Antibody mutations at a peroxiredoxin surface

How does an antibody grip a surface where greasy side chains lie among charged ones? It must cover the nonpolar parts without stripping water from a charge that it cannot pair. The peroxiredoxin of Candidatus Thermoplasmatota poses this problem across a site made mostly of helices and loops.

The target sequence is: MPEDPIPEDIRKEYEKTMQRAITKKIGTMTIIVMEDTYDKALMAFNLGVAGVEMGMNVSLFFTSRGVNILKKSYKPRRAHWGEAPIAWKESSIKHRGGIVLAELMYQARDMGAHFYACYTSMLSMGVKESMLLDNIKVIRMAEFLGLMLESEIQLVIS

The starting binder, an antibody Fv, is: VH: QVQLVQSGAEVKKPGASVKVSCKASGYTSDWDVIHWVRQAPGQGLEWMGWISPNWSFANYAQKVQGRVTMTADTSTSTAYMDLRSLRSDDTAVYYCARIRQRDHSSVWGQGTTVTVSS VL: DIVMTQTPLSLSVTPGQPASISCKSSQSLLLHNGKNLLYWYLQKPGQPPQLLIYEASNRASGVPDRFSGSGSGTDFTLKISRVEAEDVGIYYCMQLRNLKLTFGQGTKVEIK

Predicted structure:
């Protein structure tokens, strides 16, 4: 095979950076999730799993419509009426060897990701703590901003 | 102090279906998936899939895809595995298990023997 | 699709002697956080599997010191420093990446 198109000195620097990140084992990723459609939830949990697999402390804050993802009654929905049904999307993903939404969500939680529900969004939407999945902390945006101030990676999914 | 208690042994004819139950007692969580694993006589352990209790999503092993349906009833803390179009090589002990990474716990049901014979 | 391969498939051991079981995975089980998602189980006759070792090298609660796990990435070993009569059964390695369980073929350990 021809030589690697990436210059050797740049490739070495990437390798050194990755090794240092692994040996540090500490970092924080904070994710604000504002939407409850299948594609947005899937992205949130993909990022969550990637973060915990890297050894990061991952915190997801579900606000606005995103709070619906944490409800016991949550049924993932299409973004638009004309999209394929969720069952067909998941069949296609599995056929190609991918990972579906429920797998990612449960994996992220089992690996230690923290899930927070936005208090203000719950009040405005009439969502009670009893409607949420087990062990969801209810916090305010200001409390989550405190976590974000200490995080290396801050993401918003809207 | 979680225990998984499974339904009793079944004898079935080829072509029939079997439905095995797995009831969780003690503390349970919406986050605890239930795995199903089977073991044919003299054979090793074979993963069949898992069911998420709250969303009723199941992830099936490729080998059993199309013949198995896993469900859960959160009001009774019971998971079910329904295997259809039974063949003699489906004769096995069927286990349910709750396996967690976050606390390293591994809780298994006692096993349900399913015998498929004519 | 991760394949788990155990060797040997059977061991016959004199009481008090050591035993060693190898497990190889077709893909690395090492996460970037330094943990290996590799588990060892013992299935005694007539019983469901019971956890011995989690994350390659950590003994589960109540497991005697004579059991130890080692290895990383794709190659793992379970060692029993002194096999006792109660250790008879089938030993399985298992991987847990993506909440999908894959077991090795099993290693039957018997006392001579």
């Amino acid at each position: 095979m021809p030589e690697d198109p990436i210059p050797e000195d740049i490739r070495k620097e990437y390798e050194k950076t990755m090794q240092r990140a692994i040996t540090k084992k500490i970092g924080t990723m904070t994710i604000i999730v504002m939407e409850d459609t299948y594609d947005k939830a899937l992205m949130a949990f993909n990022l969550g799993v990637a973060g915990v697999e890297m050894g990061m402390n991952v915190s997801l804050f579900f606000t606005s419509r995103g709070v619906n993802i944490l409800k016991k009654s949550y049924k993932p929905r299409r973004a638009h009426w004309g999209e394929a049904p969720i069952a067909w999307k998941e069949s296609s993903i599995k056929h190609r060897g991918g990972i579906v939404l429920a797998e990612l969500m449960y994996q992220a939680r089992d690996m230690g990701a923290h899930f927070y529900a936005c208090y203000t969004s719950m009040l405005s939407m009439g969502v009670k703590e009893s409607m949420l999945l087990d062990n969801i902390k209810v916090i305010r945006m200001a409390e989550f901003l405190g976590l974000m101030l200490e995080s290396e990676i801050q993401l918003v999914i809207s | 102090q979680v225990q998984l208690v499974q339904s009793g042994a079944e004898v079935k004819k080829p072509g029939a279906s079997v439905k095995v139950s797995c009831k969780a007692s003690g503390y349970t969580s919406d986050w605890d998936v239930i795995h199903w694993v089977r073991q044919a006589p003299g054979q090793g352990l074979e993963w069949m899939g898992w069911i998420s209790p709250n969303w009723s999503f199941a992830n099936y092993a490729q080998k059993v895809q199309g013949r198995v349906t896993m469900t859960a009833d959160t009001s009774t803390s019971t998971a079910y595995m329904d295997l259809r179009s039974l063949r003699s090589d489906d004769t096995a002990v069927y286990y349910c298990a709750r396996i967690r990474q976050r606390d390293h716990s591994s809780v298994w049901g006692q096993g349900t023997t399913v015998t498929v014979s004519s | 699709d991760i394949v788990m391969t155990q060797t040997p498939l059977s061991l016959s051991v004199t009481p008090g002697q050591p035993a060693s079981i190898s497990c190889k995975s077709s893909q690395s089980l090492l996460l970037h956080n330094g943990k290996n998602l590799l588990y060892w189980y013992l299935q005694k006759p007539g019983q469901p599997p019971q956890l011995l070792i989690y994350e390659a090298s950590n003994r589960a609660s109540g497991v005697p010191d004579r059991f130890s796990g080692s290895g990383s990435g794709t190659d793992f070993t379970l060692k029993i420093s002194r096999v006792e009569a109660e250790d008879v059964g089938i030993y399985y390695c298992m991987q847990l990446r993506n909440l999908k369980l894959t077991f090795g073929q099993g290693t039957k350990v018997e006392i001579k």

Nothing here is measured: the structures and all effects on binding are a model's predictions. Binder residues carry H: for the heavy chain or L: for the light chain, and unprefixed residues belong to the target. Numbering is sequential along each chain, not by an antibody scheme. Each mutant is made from and compared with the parent, the best design so far.

Would you expect H:Ser52Arg to loosen the binder's hold? Yes, the predicted hold loosens greatly. In the parent, this CDR-H2 serine rests against Tyr106. The mutant cannot be placed reliably on the target, so its contacts are unknown, though a long, charged side chain may be ill suited to this spot.

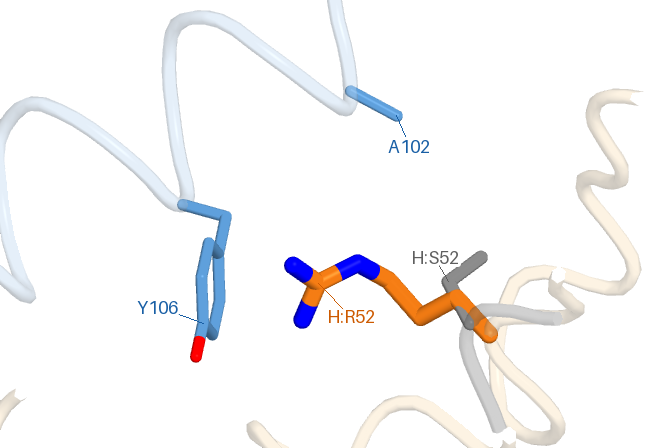
H:Ser52Arg is shown near Ala102 and Tyr106, with the old side chain in gray, the new one in orange and target residues in blue. The close-ups each come from a single predicted structure, whose polar contacts are dashed; the text counts only contacts that most of the models share.

How does L:His32Pro alter the interaction? The modelled interaction is enhanced, and this mutant becomes the parent. The CDR-L1 histidine touches Met54 and shares a backbone hydrogen bond with Glu53. Proline gives up that bond but lies against Met18, Glu53 and Met54, while H:Arg102 gains a hydrogen bond to the Arg109 backbone. Broader nonpolar contact and a stiffer loop may explain the gain.

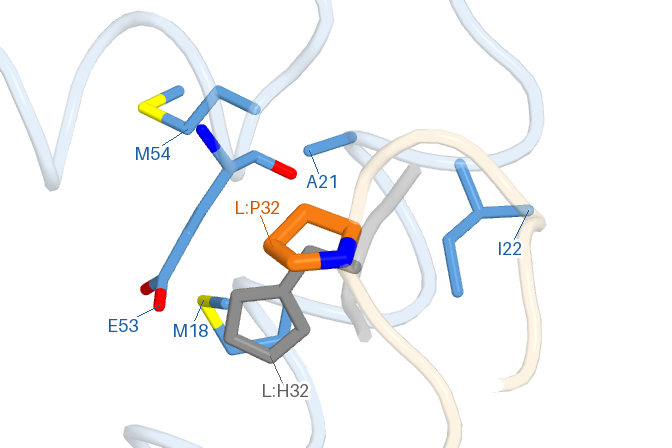
L:His32Pro is shown with Met18, Ala21, Ile22, Glu53 and Met54.

Does the H:Asp32Gln mutant lose affinity? Yes, predicted affinity falls. The CDR-H1 aspartate has no lasting contact with the target, and glutamine only grazes Tyr106, so the contacts do not explain the loss.

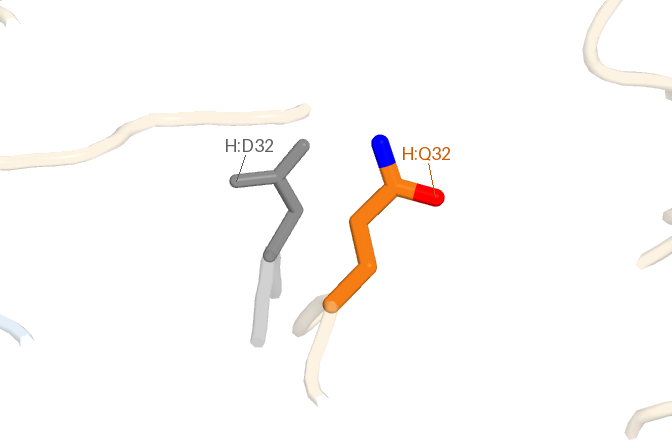
H:Asp32Gln is shown with no target residue close enough to draw.

Is it true that H:Ser52Trp + H:Ser56Asp would impair recognition? No, recognition is predicted to improve, and both mutations are carried forward. H:Ser52 touches and hydrogen bonds to Tyr106, whereas tryptophan spreads over Ala102, Met105 and Tyr106. Neither residue at H:56 steadily engages the target. Covering a nonpolar stretch of helix is a plausible cause, but neither mutation is tested alone.

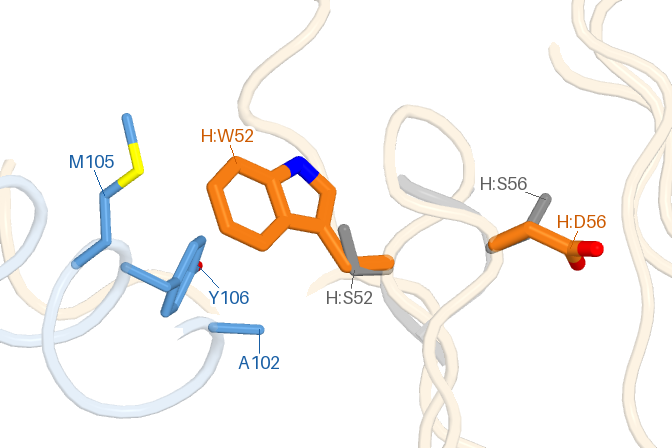
H:Ser52Trp + H:Ser56Asp is shown with Ala102, Met105 and Tyr106.

Would you expect H:Asn54Ala to loosen the hold? No, the computed hold is about the same, and the parent stays. Asparagine and alanine both just brush Lys72 and Leu133, which suggests that the amide adds little at this CDR-H2 position.

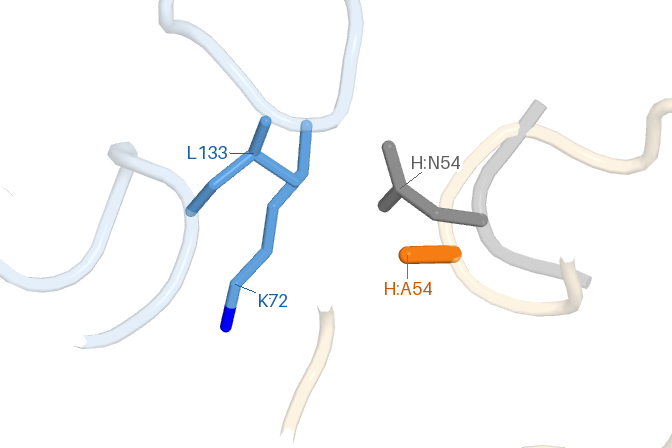
H:Asn54Ala is shown beside Lys72 and Leu133.

What does H:Asn54Asp do to the interaction? The predicted interaction is diminished. In place of asparagine's faint contacts, aspartate sets a negative charge near Asp134. H:Asp30 loses its hydrogen bond to the Asp134 backbone and L:Asn98 leaves Ile99, although H:Arg102 gains a salt bridge with Asp110. Since alanine is tolerated here, repulsion is a likelier cause than the missing amide.

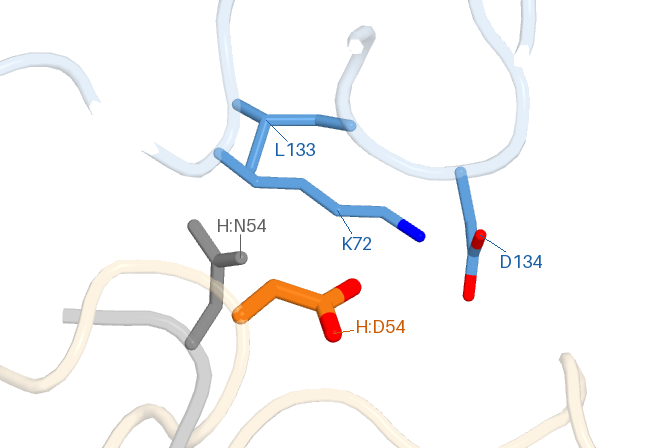
H:Asn54Asp is shown with Lys72, Leu133 and Asp134.

Does H:Phe57Ser cost affinity? No, predicted affinity is roughly preserved, and the parent is kept. The CDR-H2 phenylalanine lies across Lys94, Val100, Ala102 and Glu103, while serine scarcely reaches Ala102. A ring can apparently touch a broad area and contribute little.

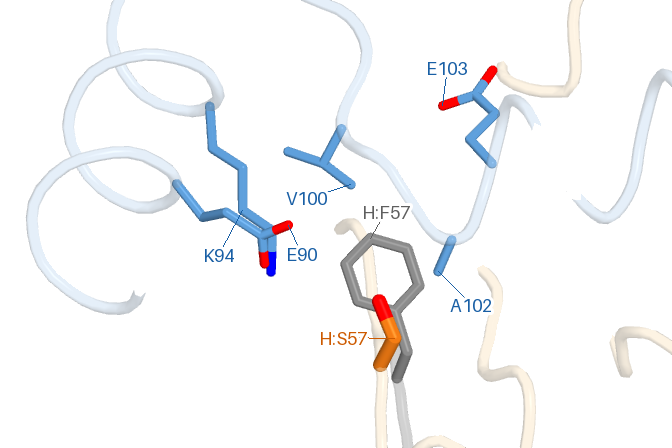
H:Phe57Ser is shown with Lys94, Val100, Ala102 and Glu103.

Is it true that H:Ser29Met would impair recognition? Yes, modelled recognition suffers. The CDR-H1 serine skims Asp134 and Asn135, and methionine finds no stable partner. Next door, H:Asp30 loses its salt bridge with Lys72, its contact with Leu133 and the hydrogen bond from its backbone to Asp134. The larger side chain may unsettle the loop.

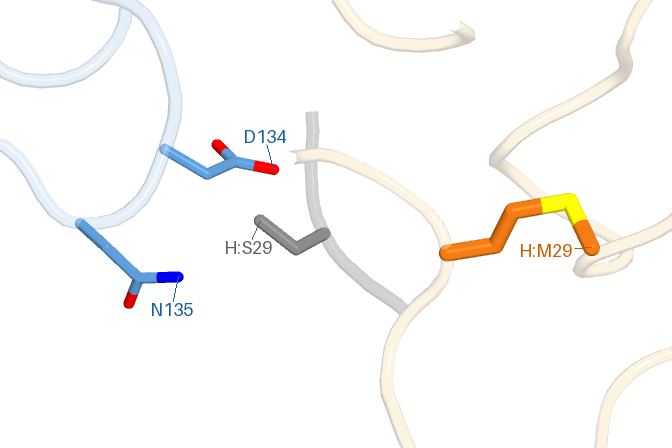
H:Ser29Met is shown near Asp134 and Asn135.

Would you expect H:Trp31Gln + L:Leu99Val to loosen the hold? Yes, it is predicted to loosen. The CDR-H1 tryptophan nestles among Met105, Tyr106, Arg109, Phe115, Leu133 and Asp134, and hydrogen bonds to the Asp134 backbone. Glutamine only touches Asp134 and bonds to Arg109, and H:Asp30 again loses links to Lys72, Leu133 and Asp134. In CDR-L3, valine keeps leucine's contacts with Tyr106 and Gln107. The lost ring is the likelier cause, though the pair leaves that unproven.

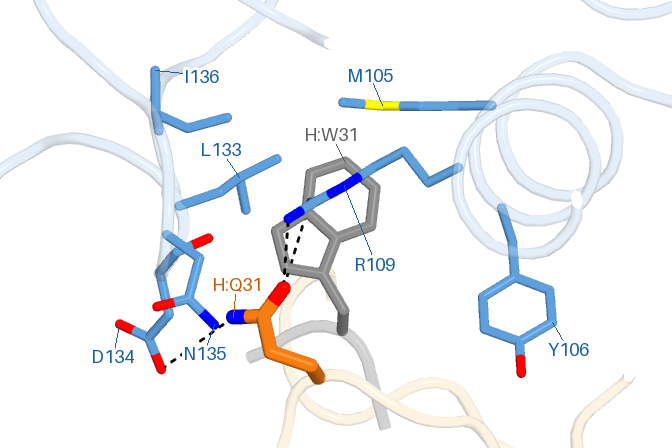
H:Trp31Gln is shown among Met105, Tyr106, Arg109, Leu133 and Asp134.

How does H:Ser29His + H:Asp30Val alter the interaction? The computed interaction is diminished. Histidine meets Asp134 more fully than serine and hydrogen bonds to it. Valine, however, keeps nothing of aspartate's salt bridge with Lys72, hydrogen bonds with Asp134 or contact with Leu133, and L:Asn98 slips off Ile99. Those losses probably outweigh the new bond, but either mutation could contribute.

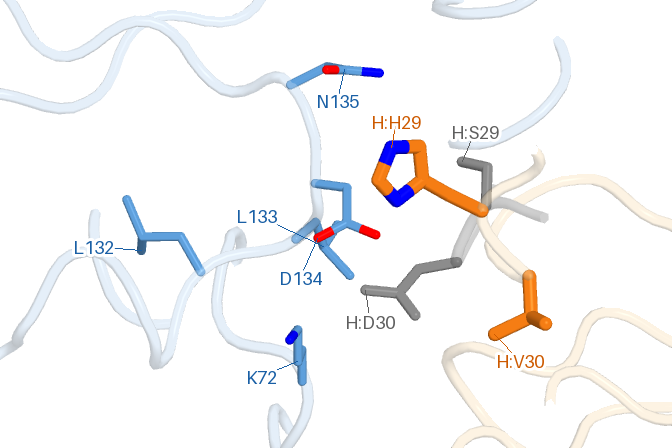
H:Ser29His + H:Asp30Val is shown with Lys72, Leu133, Asp134 and Asn135.

Does the H:Phe57Ala + L:Asn33Ser mutant lose affinity? No, it gains predicted affinity and becomes the parent. Alanine reduces the phenylalanine's contacts to a light touch on Ala102. In CDR-L1, serine keeps asparagine's backbone hydrogen bond with Glu53 and settles against Met54, giving up a bond to the Val52 backbone and packing against Glu53 and Gly55. Elsewhere, H:Trp50 and H:Asn59 replace L:Asn98 on Ile99, L:Leu99 reaches Glu103, and H:Asn59 loses its bond to Glu103. The smaller side chains may let the interface reseat, but the credit cannot be divided.

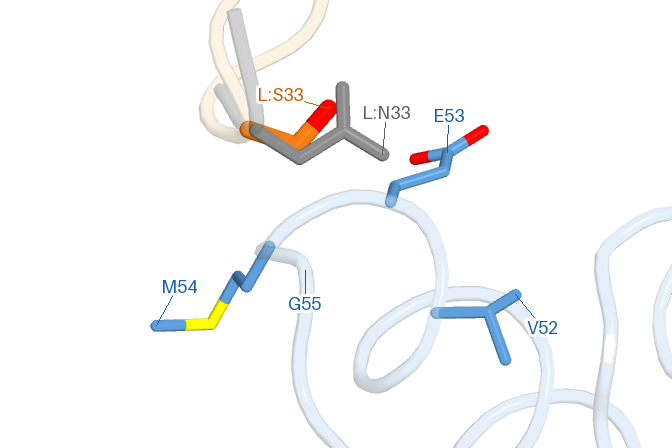
L:Asn33Ser is shown with Val52, Glu53, Met54 and Gly55.

Is it true that H:Gln101Asn would impair recognition? No, predicted recognition stays about steady, and the parent is retained. Both residues hydrogen bond to Asp110 through the CDR-H3 backbone, which a shorter side chain need not disturb. Asparagine also leans on Asp110, to no evident benefit.

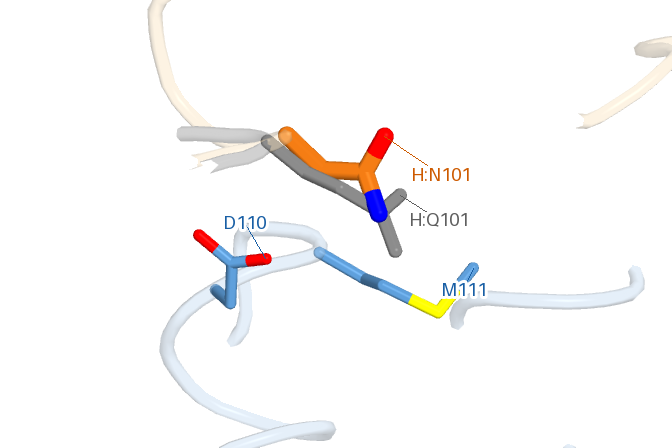
H:Gln101Asn is shown beside Asp110 and Met111.

Would you expect H:Gln101Leu + L:Leu99Gln to loosen the hold? Yes, the modelled hold loosens. Leucine at H:101 keeps the backbone bond to Asp110 and rests against that residue. Glutamine at L:99 leaves Glu103 and Tyr106 to touch and hydrogen bond to Gln107, and H:Trp50 loses Ile99. A polar bond may be poor compensation for nonpolar cover, though neither mutation is isolated.

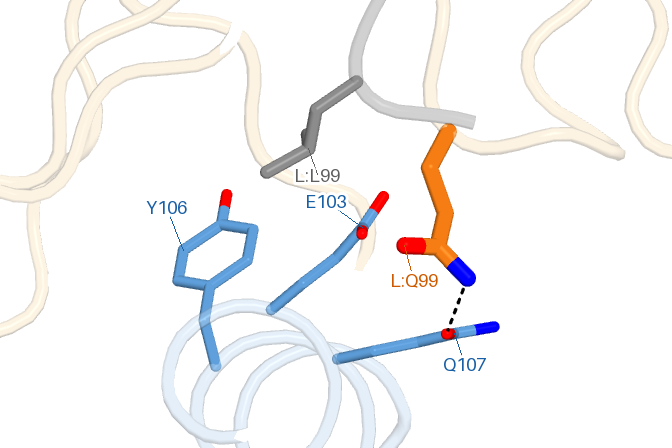
L:Leu99Gln is shown with Glu103, Tyr106 and Gln107.

What does H:Thr28Asn + L:Leu31Asp do to the interaction? The predicted interaction is greatly diminished. Threonine and asparagine at H:28 both only graze Asp134. L:Leu31 lies against Glu53, whereas aspartate hardly meets it. Replacing a nonpolar contact with an acid near another acid could be costly, but the pair does not prove this.

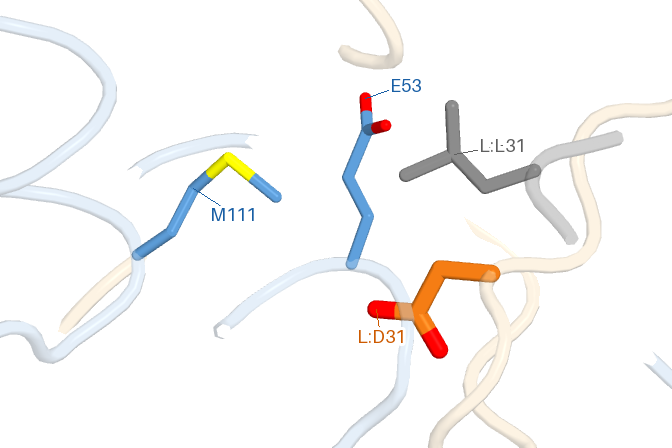
L:Leu31Asp is shown with Glu53 and Met111.

Does the H:Trp55Ala mutant lose affinity? No, computed affinity is about the same, and the parent stays. The CDR-H2 tryptophan rests on Tyr74 and Met105, while alanine just brushes Lys75 and Ala102. The contacts do not show why so large a ring is dispensable.

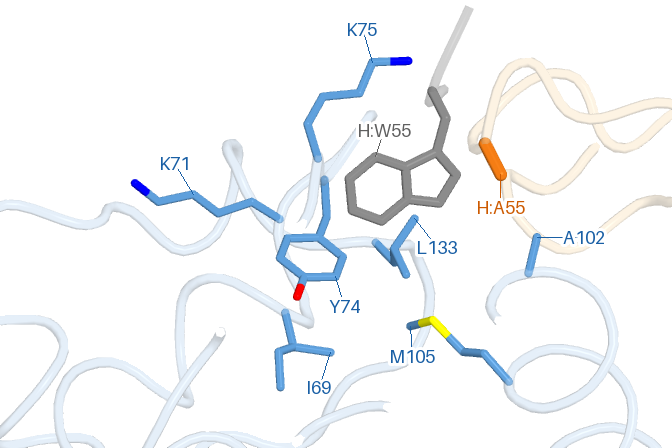
H:Trp55Ala is shown with Tyr74, Lys75, Ala102 and Met105.

Is it true that H:Trp50Tyr + H:Arg100Glu would impair recognition? Yes, recognition is predicted to be impaired. Tryptophan covers Ile99 and Glu103, while tyrosine keeps only Glu103 and hydrogen bonds to it, as H:Asn59 now does. In CDR-H3, arginine lightly touches Tyr106 and Asp110, whereas glutamate bonds to Tyr106 but brings its negative charge near Asp110. Repulsion, lost cover or both may outweigh the added bonds.

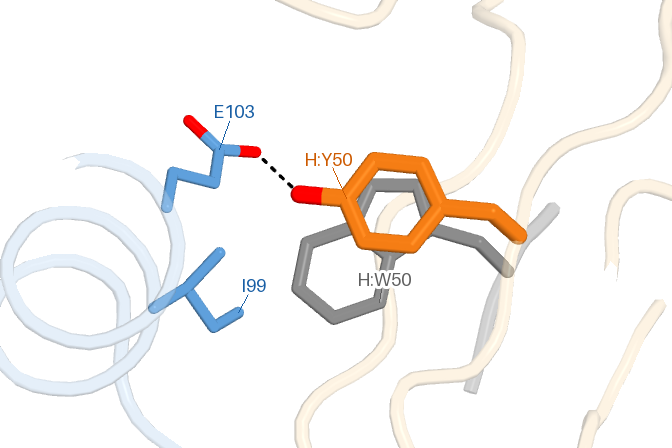
H:Trp50Tyr is shown with Ile99 and Glu103.

Would you expect H:Ile99Pro + L:Pro32Leu to loosen the hold? Yes, the predicted hold loosens sharply. Proline at H:99 loses isoleucine's faint contact with Tyr106. H:Gln101 and H:Arg102 lose their backbone hydrogen bonds to Asp110, although H:Arg100 gains a salt bridge there. Leucine at L:32 keeps Met54, reaches Met18 and trades packing against Glu53 for a backbone bond. Proline may distort CDR-H3, but the light-chain mutation could also matter.

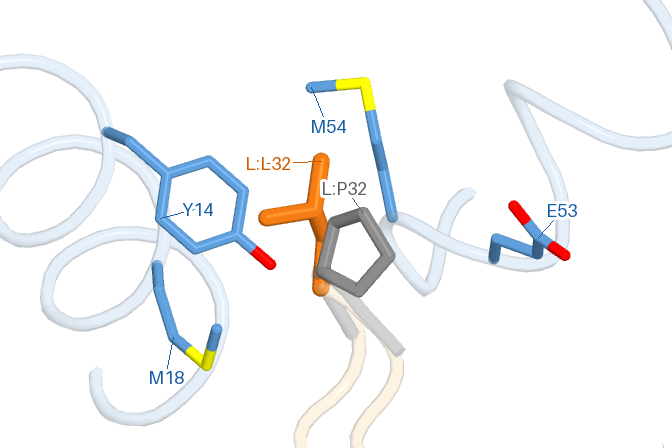
L:Pro32Leu is shown with Tyr14, Met18, Glu53 and Met54, with the old binder laid onto the new pose.

The best design overall carries H:Ser52Trp + H:Ser56Asp + H:Phe57Ala + L:His32Pro + L:Asn33Ser. It is predicted to bind far better than the start, and its interface is modelled with confidence.

Its sequence is: VH: QVQLVQSGAEVKKPGASVKVSCKASGYTSDWDVIHWVRQAPGQGLEWMGWIWPNWDAANYAQKVQGRVTMTADTSTSTAYMDLRSLRSDDTAVYYCARIRQRDHSSVWGQGTTVTVSS VL: DIVMTQTPLSLSVTPGQPASISCKSSQSLLLPSGKNLLYWYLQKPGQPPQLLIYEASNRASGVPDRFSGSGSGTDFTLKISRVEAEDVGIYYCMQLRNLKLTFGQGTKVEIK

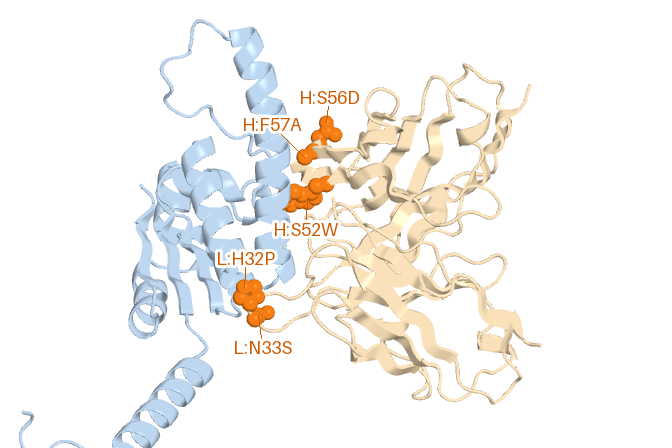
The final complex is shown with the target in pale blue, the binder in pale orange and side chains that differ from the start as orange spheres.

What, then, does this target want from a binder? The predictions favor nonpolar cover along the helix from Ile99 to Arg109, supplied by tryptophans at H:31, H:50 and H:52, valine at H:33 and leucine at L:99, though the evidence comes mostly from contacts and paired mutations. Around Glu53 and Met54 they favor leucine, proline and serine at L:31 to L:33, with L:Arg97 pairing the glutamate's charge. They also favor keeping H:Asp30 hydrogen bonded to Asp134, despite the like charges, and the backbone of H:101 and H:102 bonded to Asp110.

Large rings at H:55 and H:57 appear optional, as does the amide at H:54. The predictions disfavor arginine at H:52, aspartate at H:54, methionine at H:29 and glutamine at H:32. With less certainty, they argue against acids at L:31 and H:100, proline at H:99, and trading nonpolar cover for extra hydrogen bonds.